Q: The target is bacterial adenylate kinase: MRLNIILLGPPGCGKGTQAKMLTEKYHIPQISTGDILREAVKNKTPLGLEAKTYMDSGKLVPDDVVIGIIQDRLKQPDCEKGFILDGFPRTVVQAEALDDTLKTMGKKIEHAISISVDEEELLRRLTGRRTCRSCGAMFHILFNPPKKEGICDKCSGELYQRDDDKEETIRNRLNVYNQQTAPLIDYYQKKELLRTIEGVGKIEDIFRKIEEVIKGK

The starting minibinder is: NAIEELEERYEEISDAIEDVFLDATFDVYNNALEMSSEETNRRLESLAEDYNAKMAIVTGIYKRLLAELQ

Co-folded model of the target and the binder:
Amino acid sequence: MRLNIILLGPPGCGKGTQAKMLTEKYHIPQISTGDILREAVKNKTPLGLEAKTYMDSGKLVPDDVVIGIIQDRLKQPDCEKGFILDGFPRTVVQAEALDDTLKTMGKKIEHAISISVDEEELLRRLTGRRTCRSCGAMFHILFNPPKKEGICDKCSGELYQRDDDKEETIRNRLNVYNQQTAPLIDYYQKKELLRTIEGVGKIEDIFRKIEEVIKGK
Amino acid sequence: NAIEELEERYEEISDAIEDVFLDATFDVYNNALEMSSEETNRRLESLAEDYNAKMAIVTGIYKRLLAELQ
């Protein structure tokens, strides 16, 4: 039985932590779109070189090239027990094309796991972050505050709020995320593959809930 | 020899510029669900323009120095 998983979740939802726990426990790789493109380009595969020409021109890599690279990646032995796709598909058209390609390989997506977090909780998680300009150390004004306001505990550098962590930027990113993923969530719900997990609570409890849905419990 | 050293240096610098460009490009792909299509395209185009401008400068310097060695 394979653990062929699509992992969905808004920024700040803890998706990366849960993916890491899945990869460590079940020995399946996390496959992000950027990472498979990087691997294909560095290895100078025919599809990687084709993708590189689009990148050098500032153009999106076509879906058929991306899916072909995914197909090549999924043939590697570490994917025999399953895999976690992150960042692809992004659209229903891509999801349909991915499903068609997987079918030719005798494979299918088994679970589309969507981590759901309340918007206000995401805002609290992201707007309170502070970053050291000098060493990159991360602080949180509520959950992990520096000893002195605005000053890094590690190197005494200046702490600032990244533009990406400002409330209006985060609200815009969440709005874009919700608008873009809604059709994709509907697609997987109609195929009875959608597994919605509430991303609030202890990391281990969220992971246990993911394991329950993967095992059918 | 001097030509081999120049070529080795050019490749080293070119690889470093390309690594920065590709890392940034892959980050755009990893965050694409949080960007509109328009923002994604703008970022990719800006990255490619910056990369190609830097490579044009480095390649121009390399060609000039190579011509001086020949």
């Amino acid at each position: 039985m394979r653990l062929n998983i699509i992992l969905l979740g808004p920024p700040g939802c803890g998706k990366g932590t849960q993916a890491k726990m899945l990869t460590e426990k079940y020995h399946i790789p996390q496959i992000s779109t950027g990472d498979i493109l990087r691997e294909a380009v560095k290895n100078k595969t025919p599809l990687g070189l084709e993708a590189k020409t689009y990148m050098d021109s500032g153009k999106l890599v076509p879906d058929d090239v991306v899916i072909g690279i995914i197909q090549d990646r999924l043939k590697q032995p570490d994917c025999e027990k399953g895999f976690i796709l992150d960042g692809f598909p992004r659209t229903v058209v891509q999801a349909e094309a991915l499903d068609d390609t997987l079918k030719t390989m005798g494979k299918k997506i088994e679970h589309a796991i969507s981590i759901s977090v309340d918007e206000e909780e995401l805002l609290r998680r992201l707007t309170g972050r502070r970053t050291c300009r000098s060493c990159g150390a991360m602080f949180h004004i509520l959950f992990n505050p520096p000893k002195k306001e605005g000053i890094c505990d590690k190197c005494s550098g200046e702490l600032y709020q990244r533009d990406d962590d400002k409330e209006e930027t985060i609200r815009n990113r969440l709005n874009v995320y919700n608008q873009q993923t809604a059709p994709l969530i509907d697609y997987y719900q109609k195929k009875e593959l959608l597994r919605t997990i509430e991303g609030v609570g202890k990391i281990e409890d969220i992971f246990r809930k993911i394991e329950e849905v993967i095992k059918g419990k | 020899n001097a030509i081999e050293e120049l070529e080795e240096r050019y490749e080293e610098i070119s690889d470093a510029i390309e690594d920065v460009f590709l890392d940034a490009t892959f980050d755009v792909y990893n965050n694409a669900l949080e960007m509109s299509s328009e923002e994604t395209n703008r970022r990719l185009e800006s990255l490619a323009e910056d990369y190609n401008a830097k490579m044009a400068i480095v390649t121009g310097i390399y060609k000039r120095l190579l011509a001086e060695l020949q």

Every structure and binding outcome here is computed, not measured.

After F26Y+E34R+L44V+E45F, does the binder bind more or less avidly?

A: Less avidly, the prediction suggests. Binder F26 originally rests against target G34, L37, R38 and M55, while E34 pairs with target R173. The variant has no reliable pose, but arginine at 34 could turn that attraction into repulsion.

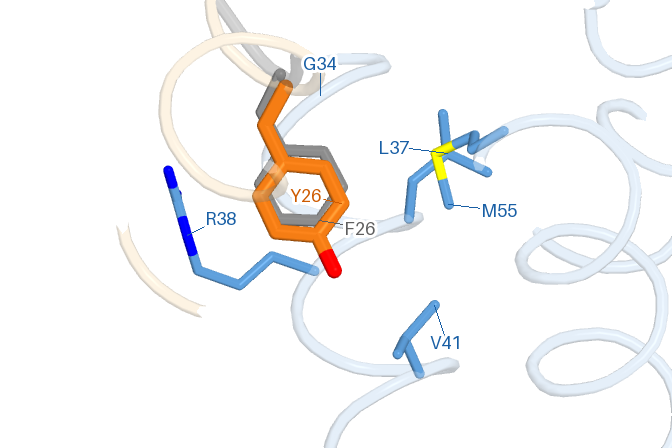
F26Y near target L37, R38 and M55, with the old side chain gray, the new orange and target residues blue. Each close-up shows one of several predicted models, with close polar atoms joined by dashes; the text goes by what most predictions agree on, which may be fewer bonds.

Q: How well does it bind after T25V+L33I+T40V+L47Y?

A: Far better, as modelled, and this becomes the running best. The contacts don't explain why: V25 still meets target M55, I33 keeps target R90, Y177 and T181, V40 only grazes target L60, and Y47 has no steady partner.

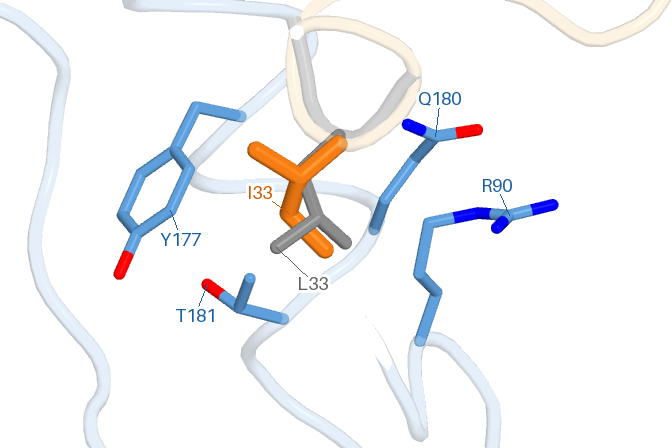
L33I beside target R90, Y177 and T181.

Q: On top of that, does F21H+N30D+I33F help or hurt?

A: It is predicted to help, and is carried forward. F33 reaches further, adding target L8, G87 and L184, while H21 and D30 loosen their contacts. Fuller packing at 33 may outweigh those losses.

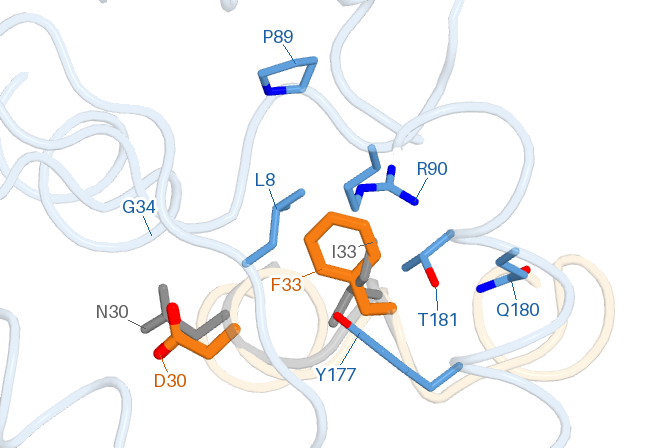
I33F+N30D among target L8, G34, R90 and Y177.

Q: Is binding more or less avid with N31L+F33R+L44F?

A: Less avid, by prediction. R33 hydrogen-bonds to the target backbone but gives up target L8, T181 and L184 and approaches target K15. A positive charge probably sits poorly in this partly greasy pocket.

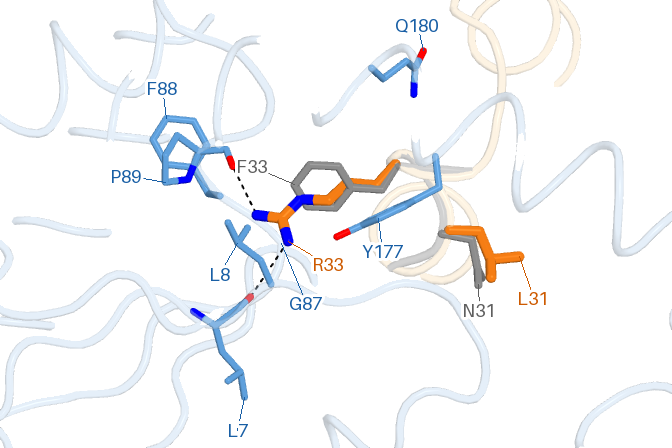
F33R+N31L near target L7, P89 and Y177.

Q: How well does H21F+F33P+G60A bind?

A: Far less well than the running best, the prediction says, with no dependable pose. Proline removes the ring filling the pocket by target R90 and Y177, and may distort the binder's first helix.

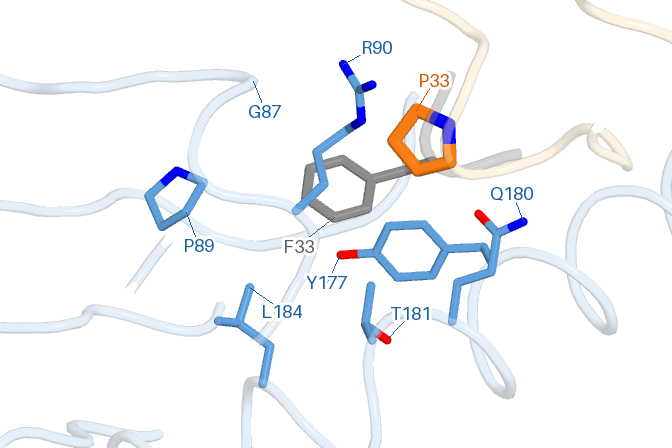
F33P beside target R90, Y177 and L184.

Q: Does D19E+H21W+Y29M+A48N help or hurt?

A: It hurts predicted binding badly. Binder Y29 nestles against target T33, L37, L60 and V61 and hydrogen-bonds to V61's backbone, whereas methionine keeps only L37 and L60. The salt bridge to target R173 from E34 also goes, and W21's added packing apparently cannot compensate.

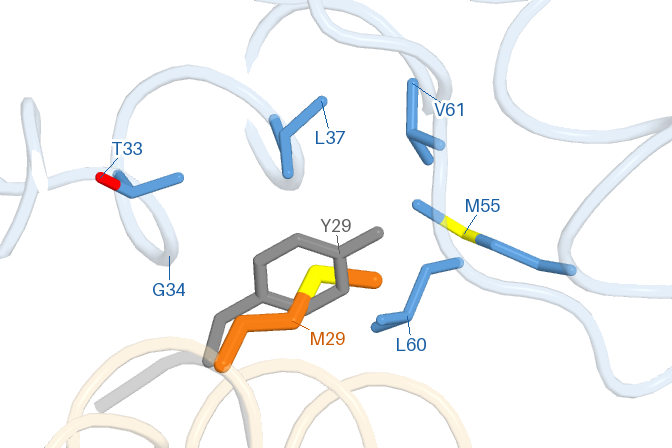
Y29M among target T33, L37, L60 and V61.

Q: Does F26D+Y29V+Y51K bind more or less avidly?

A: Much less avidly, as computed, and no pose is trustworthy. The rings covering the patch around target L37 disappear, as does the tyrosine touching target K52 and D56. Lost hydrophobic packing is a plausible cause.

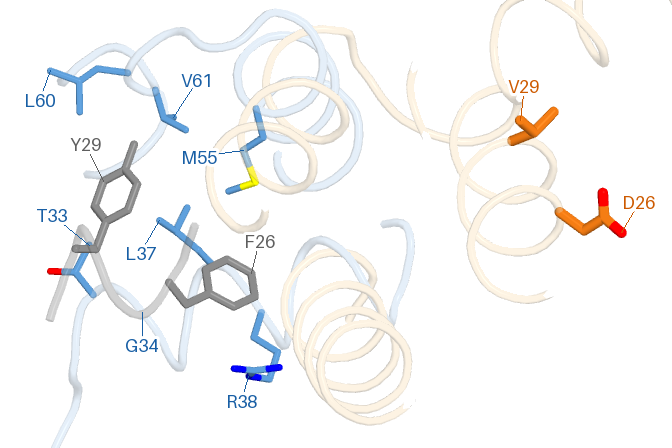
Y29V+F26D laid onto the earlier design's pose, near target L37, R38 and V61.

Q: How does the binder fare with H21N+D30L+N31D?

A: Much worse, in the prediction. The replaced residues touch the target only lightly, so the damage may be indirect: binder Y29 loses target T33, and binder F33 loses target L8.

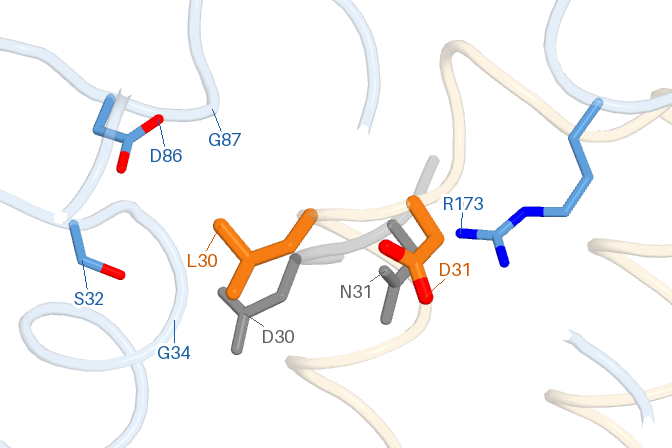
D30L+N31D near target S32, G34 and R173.

Q: Does H21F+F26Y+Y29D help or hurt?

A: It is expected to hurt greatly, and yields no reliable pose. Aspartate at 29 would put a short, charged side chain where tyrosine covers the target's nonpolar L37, L60 and V61, probably a poor exchange.

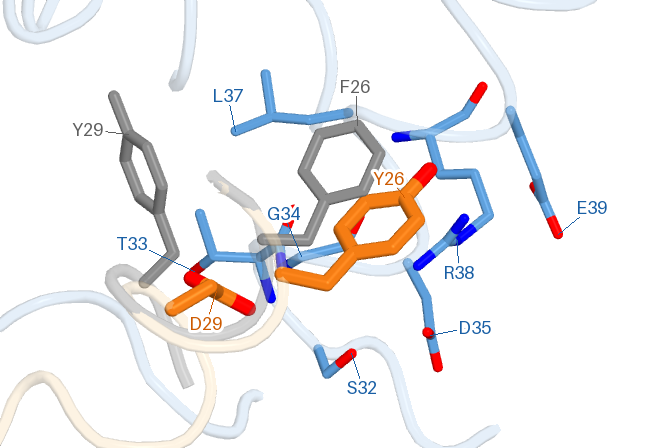
F26Y+Y29D laid onto the earlier design's pose, near target T33, L37 and R38.

Q: After H21F+Y29L+F33D, is binding more or less avid?

A: Far less avid, as modelled. L29 loses tyrosine's packing and its hydrogen bond to target V61, while D33's packing shrinks to target Y177. F21 regains target M55, seemingly too little to offset this.

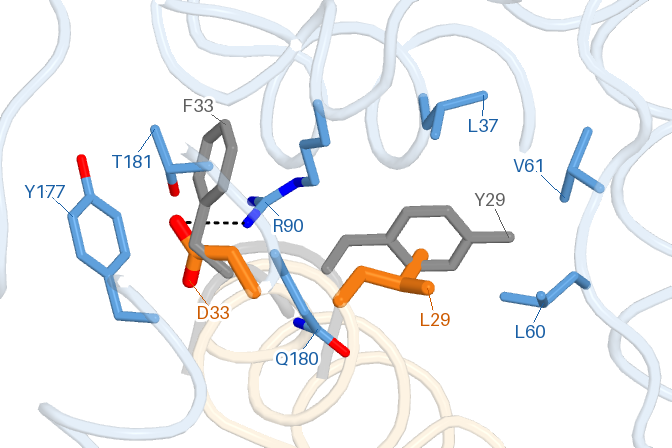
F33D+Y29L among target L37, V61, R90 and Y177.

Q: How well does D23S+Y29R+V40E bind?

A: Far less well, by prediction. S23 drops the salt bridge to target R38. R29 keeps target L37 but brings its charge near target R90, a likely repulsion, and the binder's backbone at 32 and 33 lets go of target Q180.

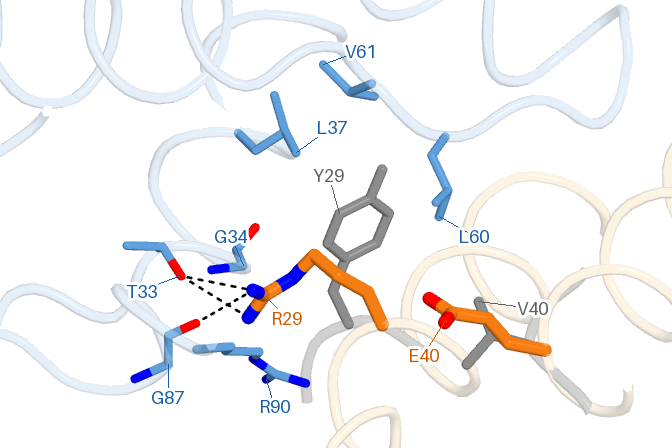
Y29R+V40E near target L37, L60 and R90.

Q: Does L22K+F33V+A48L+N52K help or hurt?

A: It hurts computed binding severely. V33 still leans on target R90 and Y177 but seems too short for the rest of the pocket. Binder K22 merely brushes target V41, and binder K52 loses asparagine's hydrogen bond to the target's D56 backbone.

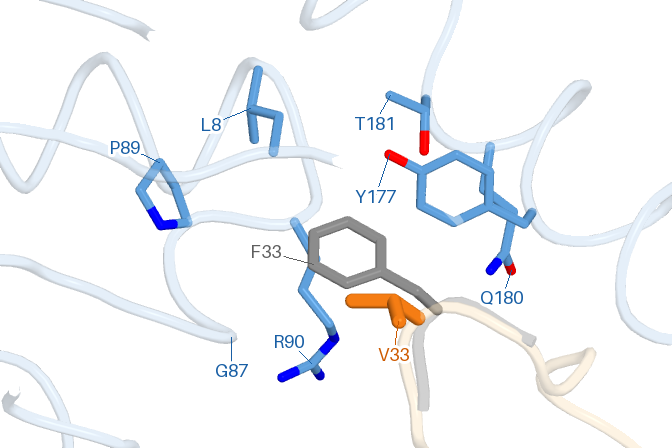
F33V beside target L8, R90 and Y177.

Q: Does H21F+F33L+E45F make binding more or less avid?

A: More avid, the prediction suggests, making this the running best. F21 settles against target M55, which histidine only grazes, and D30 gains a hydrogen bond to the target's G34 backbone. L33 reaches less far than phenylalanine but holds target R90, Y177 and T181, while F45 hardly meets the target. No single mutation can take the credit.

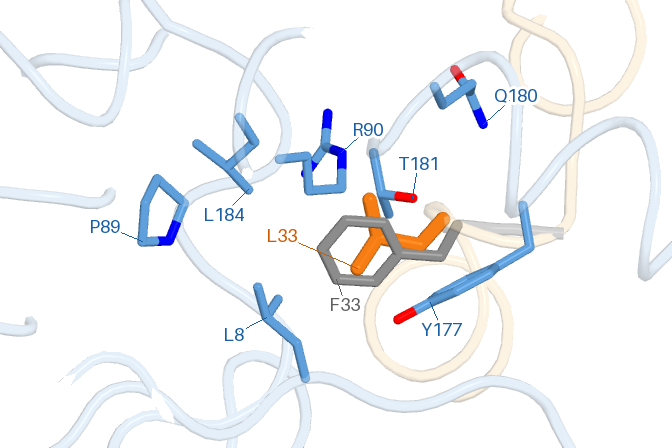
F33L beside target R90, Y177 and T181.

Q: From there, how well does E18Q+L33V+L44K+Y51F bind?

A: Much less well, as computed, with no dependable pose. The mutations remove the charge pairing with target K52, shorten residue 33 and place lysine where leucine meets target L60. Any of these could contribute.

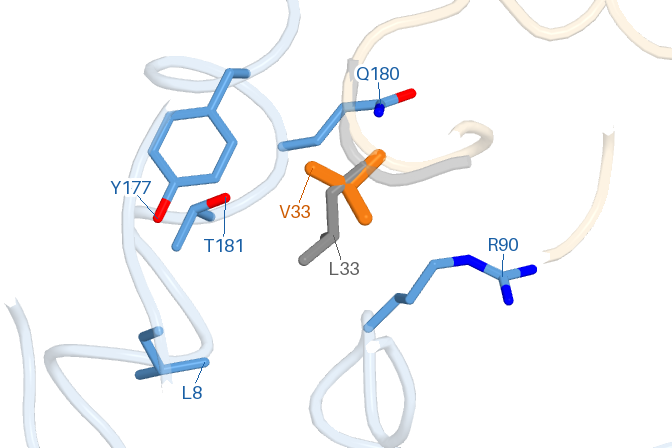
L33V near target R90, Y177 and T181.

Q: Does Y29T+A32Y+Y51A help or hurt?

A: It is predicted to hurt sharply, leaving the pose uncertain. Threonine probably cannot reach target V61 as tyrosine does, and a bulky ring at 32 may crowd target R90, where alanine fits.

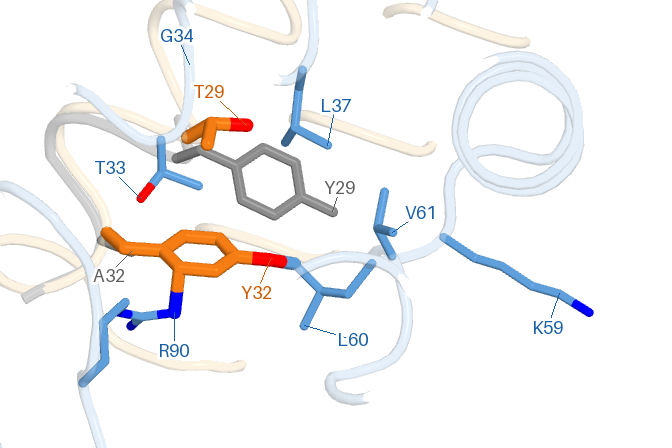
Y29T+A32Y among target L37, V61 and R90.

Q: With F21L+Y29W+L33Y+L44S, is binding more or less avid?

A: Far less avid in the prediction, again without a reliable pose. Tryptophan lacks tyrosine's hydroxyl, Y33 would bring one into a partly nonpolar pocket, and serine offers target L60 little to lean on. These remain possible explanations only.

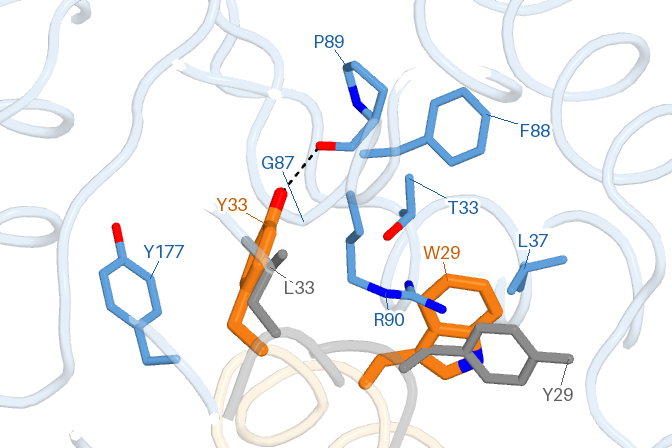
L33Y+Y29W near target T33, L37, R90 and Y177.

Q: Which design ranks highest overall?

A: The H21F+F33L+E45F variant, predicted to bind far better than the start, with a confidently modelled interface. Positions 21 and 33 are back to their starting residues, so the net change is T25V+N30D+T40V+E45F+L47Y.

Its sequence is: NAIEELEERYEEISDAIEDVFLDAVFDVYDNALEMSSEEVNRRLFSYAEDYNAKMAIVTGIYKRLLAELQ

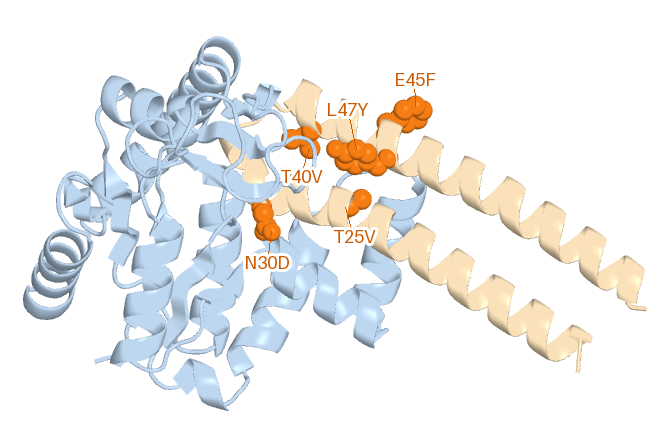
The whole final complex, with the target pale blue, the binder pale orange and side chains that differ from the start as orange spheres.

Q: What does this target want from a binder?

A: The predictions favor a hydrophobic face along the binder's first helix. F21 and V25 cover target M55, F26 spreads across target L37, R38 and V41, and Y29 combines packing with a hydrogen bond to the target's V61 backbone. Every variant replacing Y29 ranks far worse, though each carries other mutations too.

At binder position 33, they favor leucine, isoleucine or phenylalanine against target R90, Y177 and T181. From the second helix, nonpolar V40 and L44 meet target L60. Around this core, acidic E18, D23 and E34 pair with target K52, R38 and R173 respectively. The binder's backbone at 32, 33 and 35 hydrogen-bonds to target Q180, and binder N52 to the target's D56 backbone.

Since no mutation appears alone, the cautions are inferences. The predictions favor keeping F26, Y29, L44 and those salt bridges, leaving position 32 small, and avoiding charge, proline, valine or tyrosine at 33.